# Tuning a nanobody against TonB

The target is the energy transducer TonB from Erythrobacter sp. EC-HK427, possibly a single domain of it. The site poses a mixed chemical problem: a strand offers backbone hydrogen bonds, nearby helices present greasy side chains, and charged groups sit at the margins. A binder has to accommodate all three at once.

Target sequence: MASPLDTQSLATRIIGSYPSQAMRAGQEGTVGVQVTISTTGSVTRCVVTSSSGYPILDAAACDVMERHAVFAPARNRAGDPVEGLFSTSVTYALD

Starting nanobody: QVQLQESGGGLVQPGGSLTLSCAASGYIFGIGAIGWFRQAPGKENEGVAAINLFDGSTTYADSVKGRFTISRDNAKDTVYLRMNSLKPEDTAIYYCASARVGLGSPSARKYWGQGTQVTVSS

This is the structural model for those sequences.
């Protein structure tokens, strides 16, 4: 199972991902995503599994995962790295 | 926990100026930007300006570009909205709000204060 290597760095990068136009339009919500993790731990694909209701937020969540997330790759029983999946959500809130 | 408190509103003549303050108390963790919003009677809430707390970049609604300036102090505890060339259309209650992004479900405390009234009239 792939797992995040540096959740602090990812959390910091995600904080800056709120699109300015969505913020000014008062758009908020939670984007469910599933990412594909390569054998080297990089994200090679991101799919929105649960939309926030706003395409700009949905795109921002996948963009930040693809650009900045780093994972420990999944491993088979022999210990070899294999392609893996990781599911999470990104929440955009105004308060 | 974080609280945002608006101040600086008032009555001003058209063409006048006013500066609003958004004071933050408590340590802000997970907050990427602070924005100013306004609501006039019978109208929808409108975002007017925002400042990104990481890189200092700013954005403005078209209706206020060139007239309003958002800024923050070096201590990072207060954000200002300097409003010049005020028009009657700017009359509204002004609110500041934090923009937060986090992994997983939100656990943030909601803080929408009472706002600060700006009235532009002759």
């Amino acid at each position: 199972m792939a797992s995040p290597l540096d959740t602090q760095s990812l959390a910091t990068r995600i904080i800056g991902s709120y699109p300015s136009q969505a913020m000014r339009a008062g758009q908020e919500g939670t984007v469910g995503v599933q990412v594909t993790i390569s054998t080297t731990g990089s994200v090679t694909r991101c799919v929105v599994t649960s939309s926030s209701g706003y395409p700009i937020l949905d795109a921002a969540a996948c963009d930040v995962m693809e650009r900045h997330a780093v994972f420990a790759p999944a491993r088979n029983r022999a210990g070899d790295p294999v392609e893996g999946l990781f599911s999470t959500s990104v929440t955009y809130a105004l308060d | 926990q974080v609280q945002l408190q608006e101040s600086g509103g008032g009555l001003v003549q058209p063409g006048g100026s006013l500066t609003l303050s958004c004071a933050a108390s408590g340590y802000i963790f997970g907050i990427g930007a602070i924005g100013w919003f306004r609501q006039a009677p019978g109208k929808e809430n409108e975002g007017v300006a925002a400042i990104n707390l990481f890189d200092g970049s700013t954005t403005y609604a078209d209706s206020v570009k060139g007239r309003f300036t958002i800024s923050r102090d070096n201590a990072k505890d207060t954000v200002y909205l300097r409003m010049n060339s005020l028009k009657p259309e700017d009359t509204a209650i002004y609110y500041c709000a934090s923009a937060r992004v986090g992994l997983g479900s939100p656990s943030a405390r909601k803080y929408w204060g009472q706002g600060t009234q700006v009235t532009v009239s002759s």

The structures and outcomes here are all predictions, with no laboratory measurement behind them. Numbering runs sequentially along each chain, without an antibody scheme. Each candidate carries one or more swaps in the nanobody and is compared with the reference, the highest-ranked design up to that point.

## 1. F54→E/R100→F

Computed binding goes down. In the starting design, F54 in CDR2 rests against target T12 and I15, while R100 in CDR3 pairs its backbone with target A93 and forms a salt bridge with D95. The candidate cannot be placed reliably, so its contacts are unknown. Putting a charge beside I15 or removing one near D95 could each be costly.

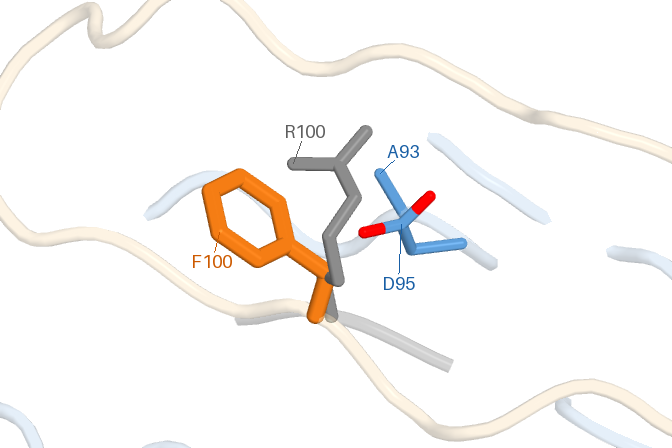
R100→F beside target A93 and D95, with the old side chain gray, the new one orange and target residues blue. In every panel, a dashed line is a polar contact in that particular model; the text goes by what most predictions agree on, which may be fewer bonds.

## 2. V101→I/K110→N

This CDR3 pair is expected to make a much weaker binder. V101 nestles among target I14, I15, Y18 and Y92, whereas K110 has no lasting contact. No dependable pose emerges. Isoleucine's extra carbon may crowd the pocket, but the second swap could also contribute.

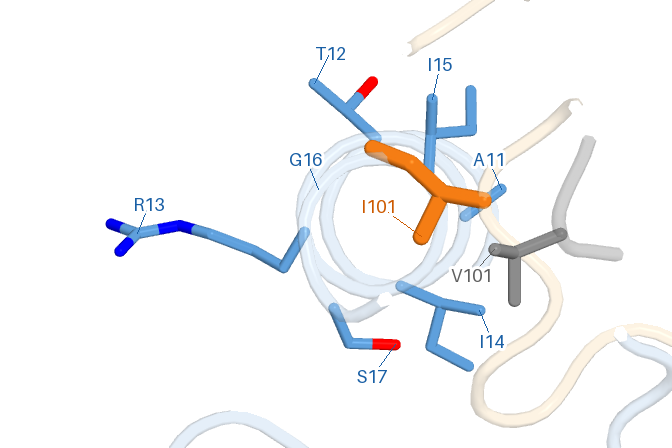
V101→I laid onto the earlier pose, near target I14, I15 and G16.

## 3. A99→P/A108→V

The candidate ranks lower. A99 in CDR3 lies against target Y18 and M23, and A108 makes no regular contact. Again the binding mode is uncertain. Proline restricts the backbone and might distort the loop where it meets the target strand, though neither swap is tested alone.

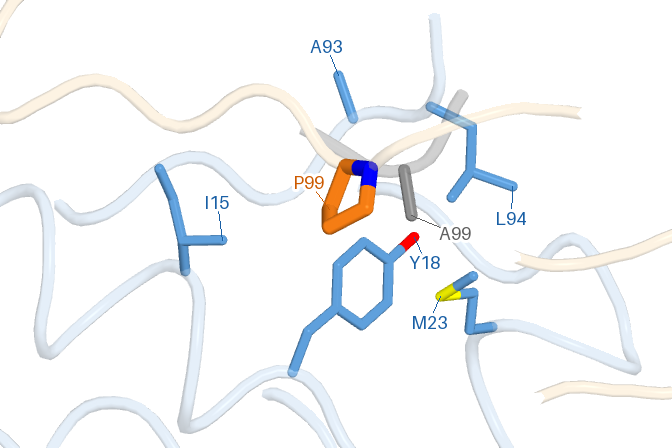
A99→P with target Y18, M23 and L94.

## 4. R100→N

This swap is predicted to destabilize the complex severely, and the candidate has no trustworthy pose. Asparagine could in principle keep the backbone bond to target A93, but it is short and neutral and cannot replace the salt bridge to D95. Reach, charge or both probably matter here.

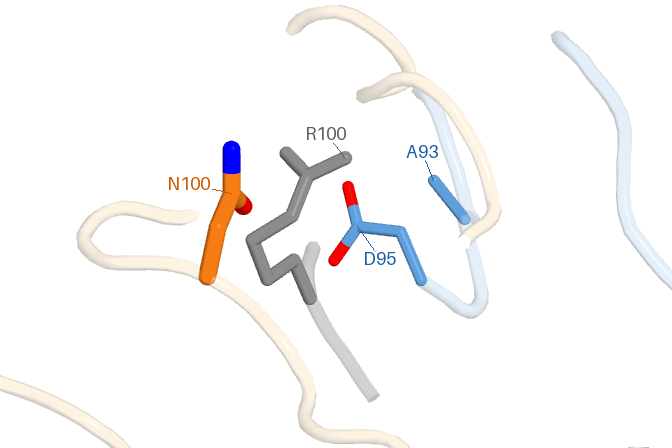
R100→N laid onto the earlier pose, beside target A93 and D95.

## 5. T59→N

Computed binding goes up sharply. T59 in CDR2 touches target S20 and R24 and hydrogen-bonds to R24. Asparagine keeps all of this and also reaches Q21, while the backbone of neighboring T58 gains a hydrogen bond to target S20. The amide seems to seat CDR2 better on this polar face of the helix. This candidate becomes the reference.

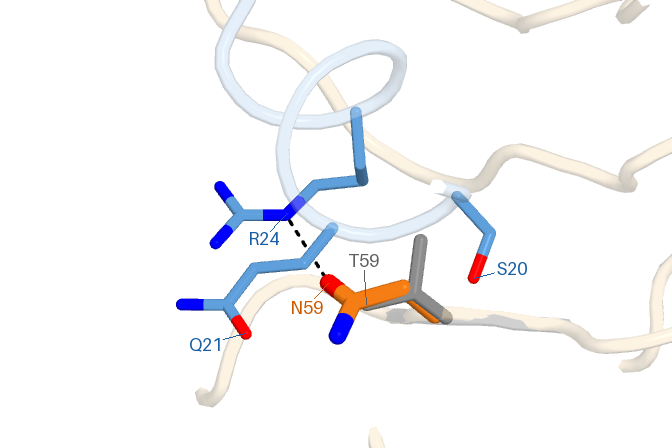
T59→N with target S20, Q21 and R24, the old binder laid onto the new pose.

## 6. S98→D/R100→L

The candidate ranks far lower and cannot be positioned with confidence. In the reference, S98 in CDR3 hydrogen-bonds to target D95, including a bond between backbones, and R100 pairs with target A93. The swaps put a negative charge near D95 and remove a positive one, so repulsion is a plausible cause.

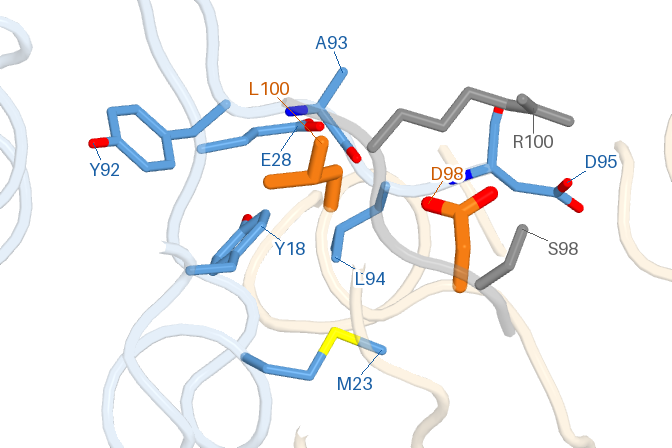
S98→D/R100→L laid onto the earlier pose, near target A93, L94 and D95.

## 7. F54→L/R100→K

Computed binding is essentially unchanged, and the reference stays. Leucine keeps phenylalanine's contact with target G16 but loses I15. Lysine preserves the backbone bond to target A93 and lies against A93 and D95. Elsewhere, framework F37 picks up target L94, and K110 loses a salt bridge to target E28. Position 100 appears to accept another long, positive side chain.

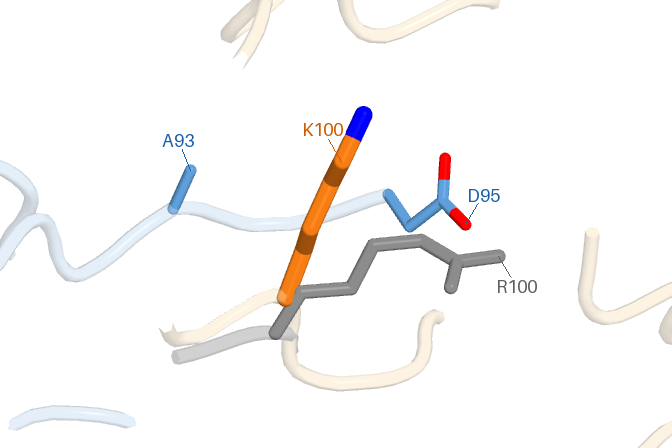
R100→K beside target A93 and D95.

## 8. G102→W

The swap is predicted to boost binding. G102 in CDR3 holds target T91 through backbone hydrogen bonding alone. Tryptophan retains that link and lays its rings over target T91 and A93, covering strand surface that glycine cannot. W102 joins N59 in the new reference.

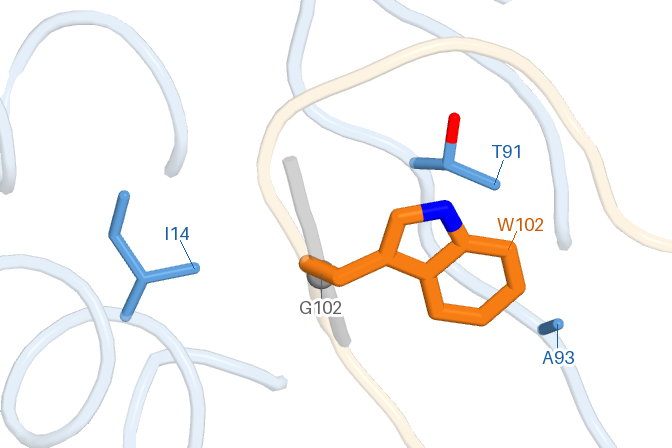
G102→W with target I14, T91 and A93.

## 9. T58→R

The ranking hardly moves. Threonine and arginine at this CDR2 position both only graze target S20. The longer, charged side chain finds no new partner, and the swap is not kept.

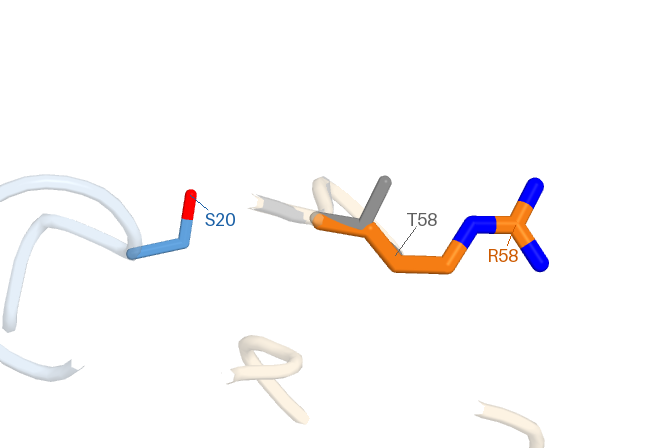
T58→R near target S20.

## 10. I31→L

This candidate is expected to be a weaker binder. Either side chain at this CDR1 position merely brushes target I15, and R100 even gains contact with target D95. The contacts do not explain the drop.

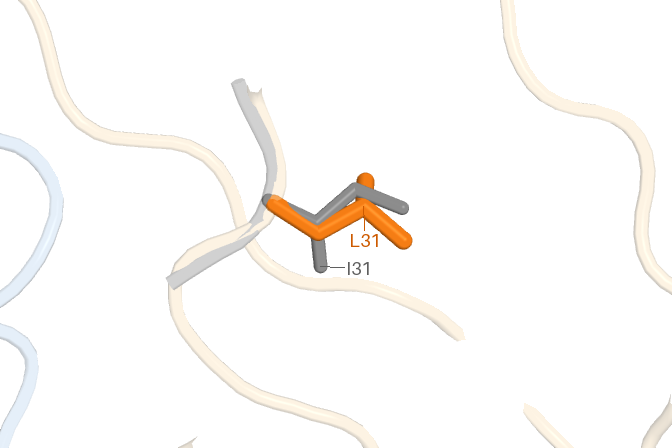
I31→L, with no target residue close enough to be drawn.

## 11. R109→L

The swap is predicted to diminish binding. R109 in CDR3 just skims target D95, and leucine gives up even that. R100 gains contact with D95, but S57 in CDR2 loses its hydrogen bond to target S20. Losing a positive charge near an acidic residue may matter, as may a shift in how CDR2 sits.

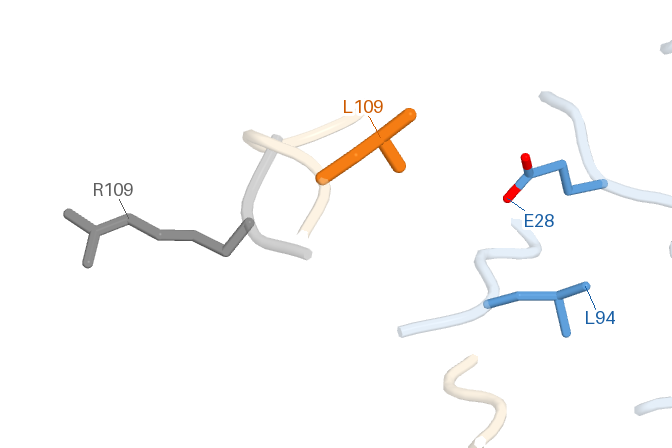
R109→L with target E28 and L94.

## 12. N59→T/L103→F

Computed binding falls steeply. Restoring threonine forfeits target Q21. In CDR3, L103 touches target I14, and phenylalanine adds L10, M65, T88 and V90. Yet three links disappear elsewhere: F37 to target G26, A50 to target R24, and a hydrogen bond from N52 to the backbone of target Y18. Undoing the favorable swap of candidate 5 could explain much of the loss, so the ring's own effect remains unclear.

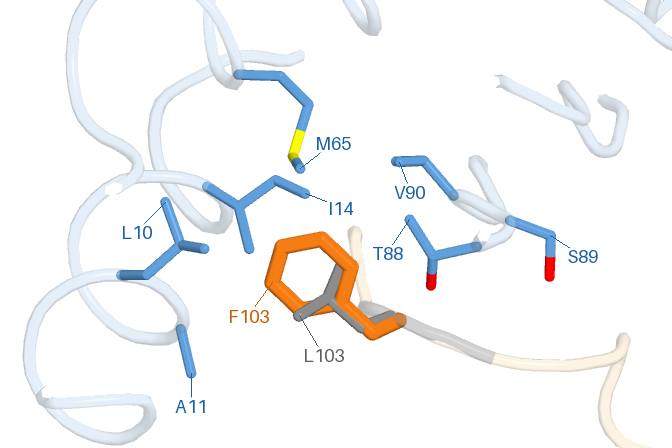
L103→F among target L10, I14, M65, T88 and V90.

## 13. G104→F

The candidate is expected to be a far weaker binder. The backbone of G104 in CDR3 hydrogen-bonds to target S89 and T91. Phenylalanine keeps the S89 bond but trades T91 for T88, while L103 gains target T88 and F37 loses target G26. Glycine probably allows a backbone shape that a bulky residue cannot adopt comfortably.

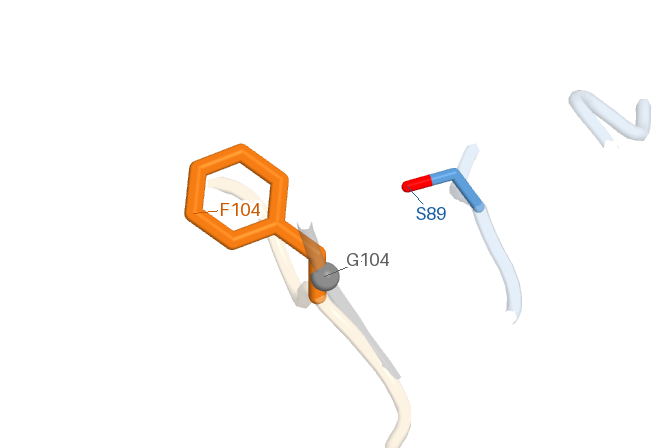
G104→F beside target S89.

## 14. S105→A

Predicted binding holds level, so serine stays. Both residues at this CDR3 position make only glancing contact with target S89 and T91, suggesting that the hydroxyl contributes little.

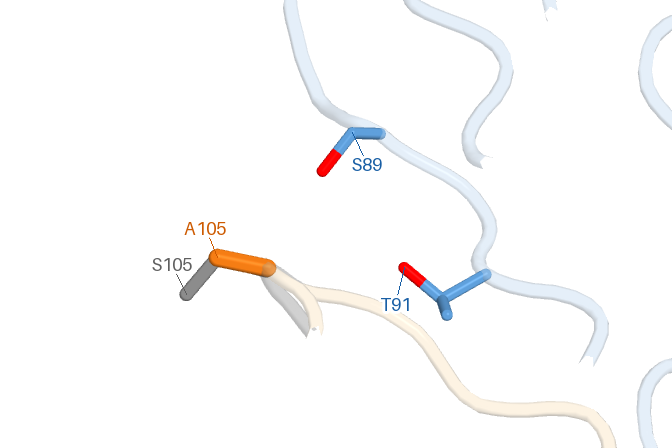
S105→A near target S89 and T91.

## 15. V101→F

This swap is predicted to destabilize the complex greatly. Phenylalanine keeps valine's contacts with target I14, I15 and Y92 and adds G16, V64 and V90, but it loses Y18. R100 also gains contact with target D95. Touching more residues need not mean fitting better: together with candidate 2, the result suggests a pocket sized for valine.

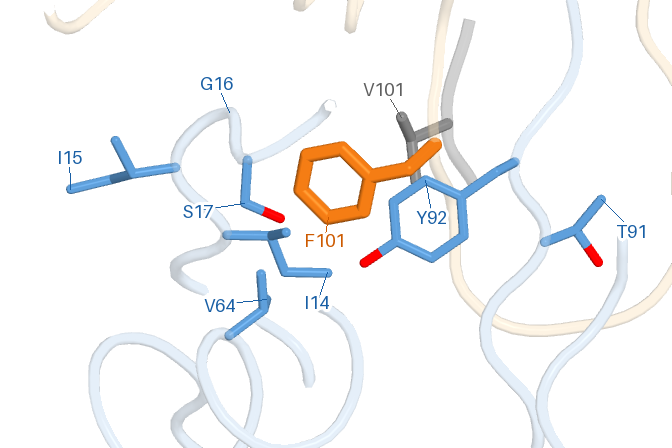
V101→F among target I14, I15, G16, V64 and Y92.

## 16. G32→S/W102→R

The pair ranks higher. G32 in CDR1 scarcely reaches target I15, whereas serine hydrogen-bonds to the backbone of both I15 and Y18. Arginine keeps the backbone bond to target T91 but gives up tryptophan's cover of T91 and A93. R100 gains target D95, and L103 gains target A11. The new hydrogen bonds are an appealing explanation, although neither swap is isolated. Both pass into the reference.

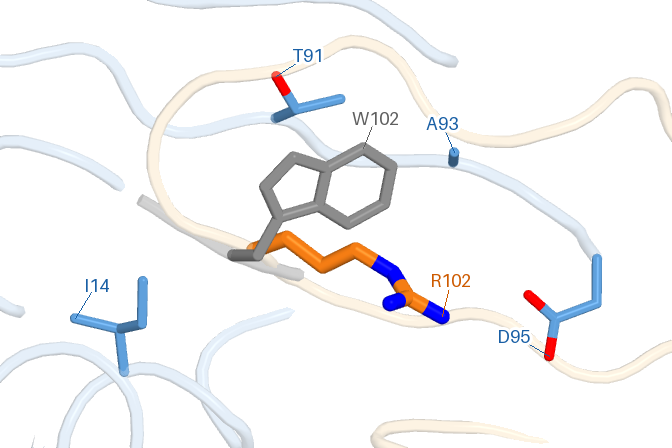
W102→R with target T91, A93 and D95.

## 17. A50→G

Computed binding goes down by a wide margin. A50 in CDR2 sits against target M23 and R24, while glycine retains only a faint touch on M23. G47 and S98 gain bonds to the backbone of target R24 and D95, respectively. However, F37 loses target G26, and N52 and S57 lose hydrogen bonds to target Y18 and S20. One methyl group seems to help seat the whole helix.

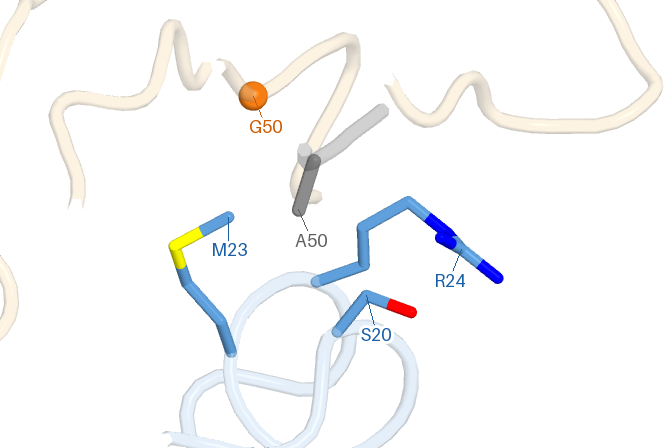
A50→G with target S20, M23 and R24.

## 18. S107→N

The candidate ranks about level with the reference and is not adopted. S107 in CDR3 lies at the fringe of target A93, and asparagine makes no persistent contact, so little appears to be at stake.

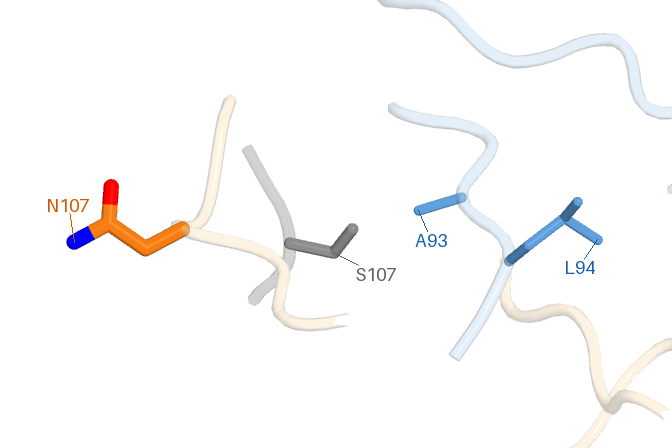
S107→N near target A93 and L94.

## 19. A50→W/R102→S

These swaps are predicted to diminish binding substantially. Tryptophan touches target M23 and L94 but loses R24, while serine preserves the backbone bond to target T91. S98 gains a bond to the backbone of target D95. Meanwhile, F37 loses target M23, and S32 and N52 lose bonds to the backbone of target Y18 and G16, respectively. The large ring may wedge the partners apart, though the loss of arginine could also count.

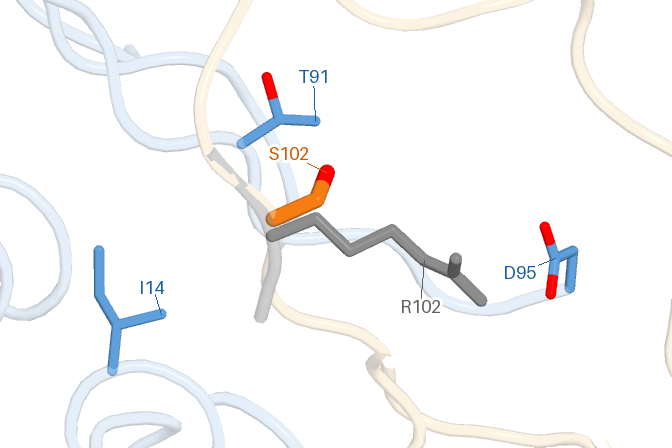
R102→S with target I14, T91 and D95.

## The resulting design

Candidate 16 ranks highest overall, differing from the start by G32→S/T59→N/G102→R. It is expected to be a much stronger binder than the starting nanobody, and its interface is modelled with confidence.

Final sequence: QVQLQESGGGLVQPGGSLTLSCAASGYIFGISAIGWFRQAPGKENEGVAAINLFDGSTNYADSVKGRFTISRDNAKDTVYLRMNSLKPEDTAIYYCASARVRLGSPSARKYWGQGTQVTVSS

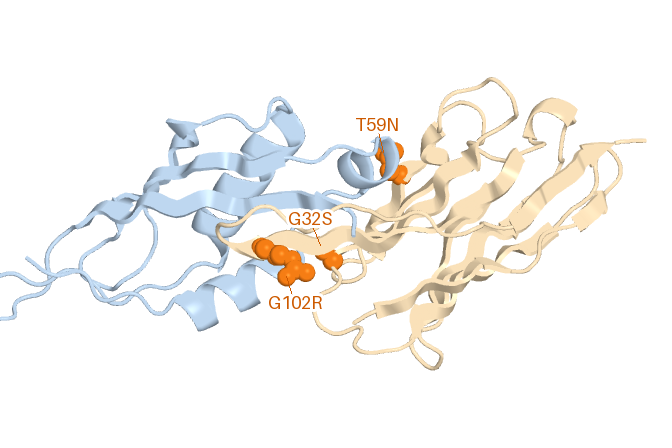
The final complex, with the target pale blue, the binder pale orange and side chains that differ from the start as orange spheres.

## What this target wants from a binder

The predictions favor a CDR3 that runs along the target strand, with binder positions 98, 100, 102 and 104 making backbone bonds to target D95, A93, T91 and S89. They prefer glycine at 104 and a long, positive side chain at 100. Position 102 has room for tryptophan or arginine. Binder V101 and L103 supply the hydrophobic fit around target I14, with valine preferred over larger residues at 101.

Around target M23 and R24, the models favor alanine at binder position 50, flanked by A33, F37 and A99, and asparagine at 59. Small polar residues, including binder S32, N52 and S57, provide hydrogen bonds along the target from I15 to S20.

The predictions argue against bulk at 101 or 104, removing the methyl at 50, and probably enlarging that side chain or placing an acid near target D95. The swaps tried at 58, 105 and 107 make little difference. Light contact is no guarantee of freedom, however, since leucine at either 31 or 109 lowers computed binding.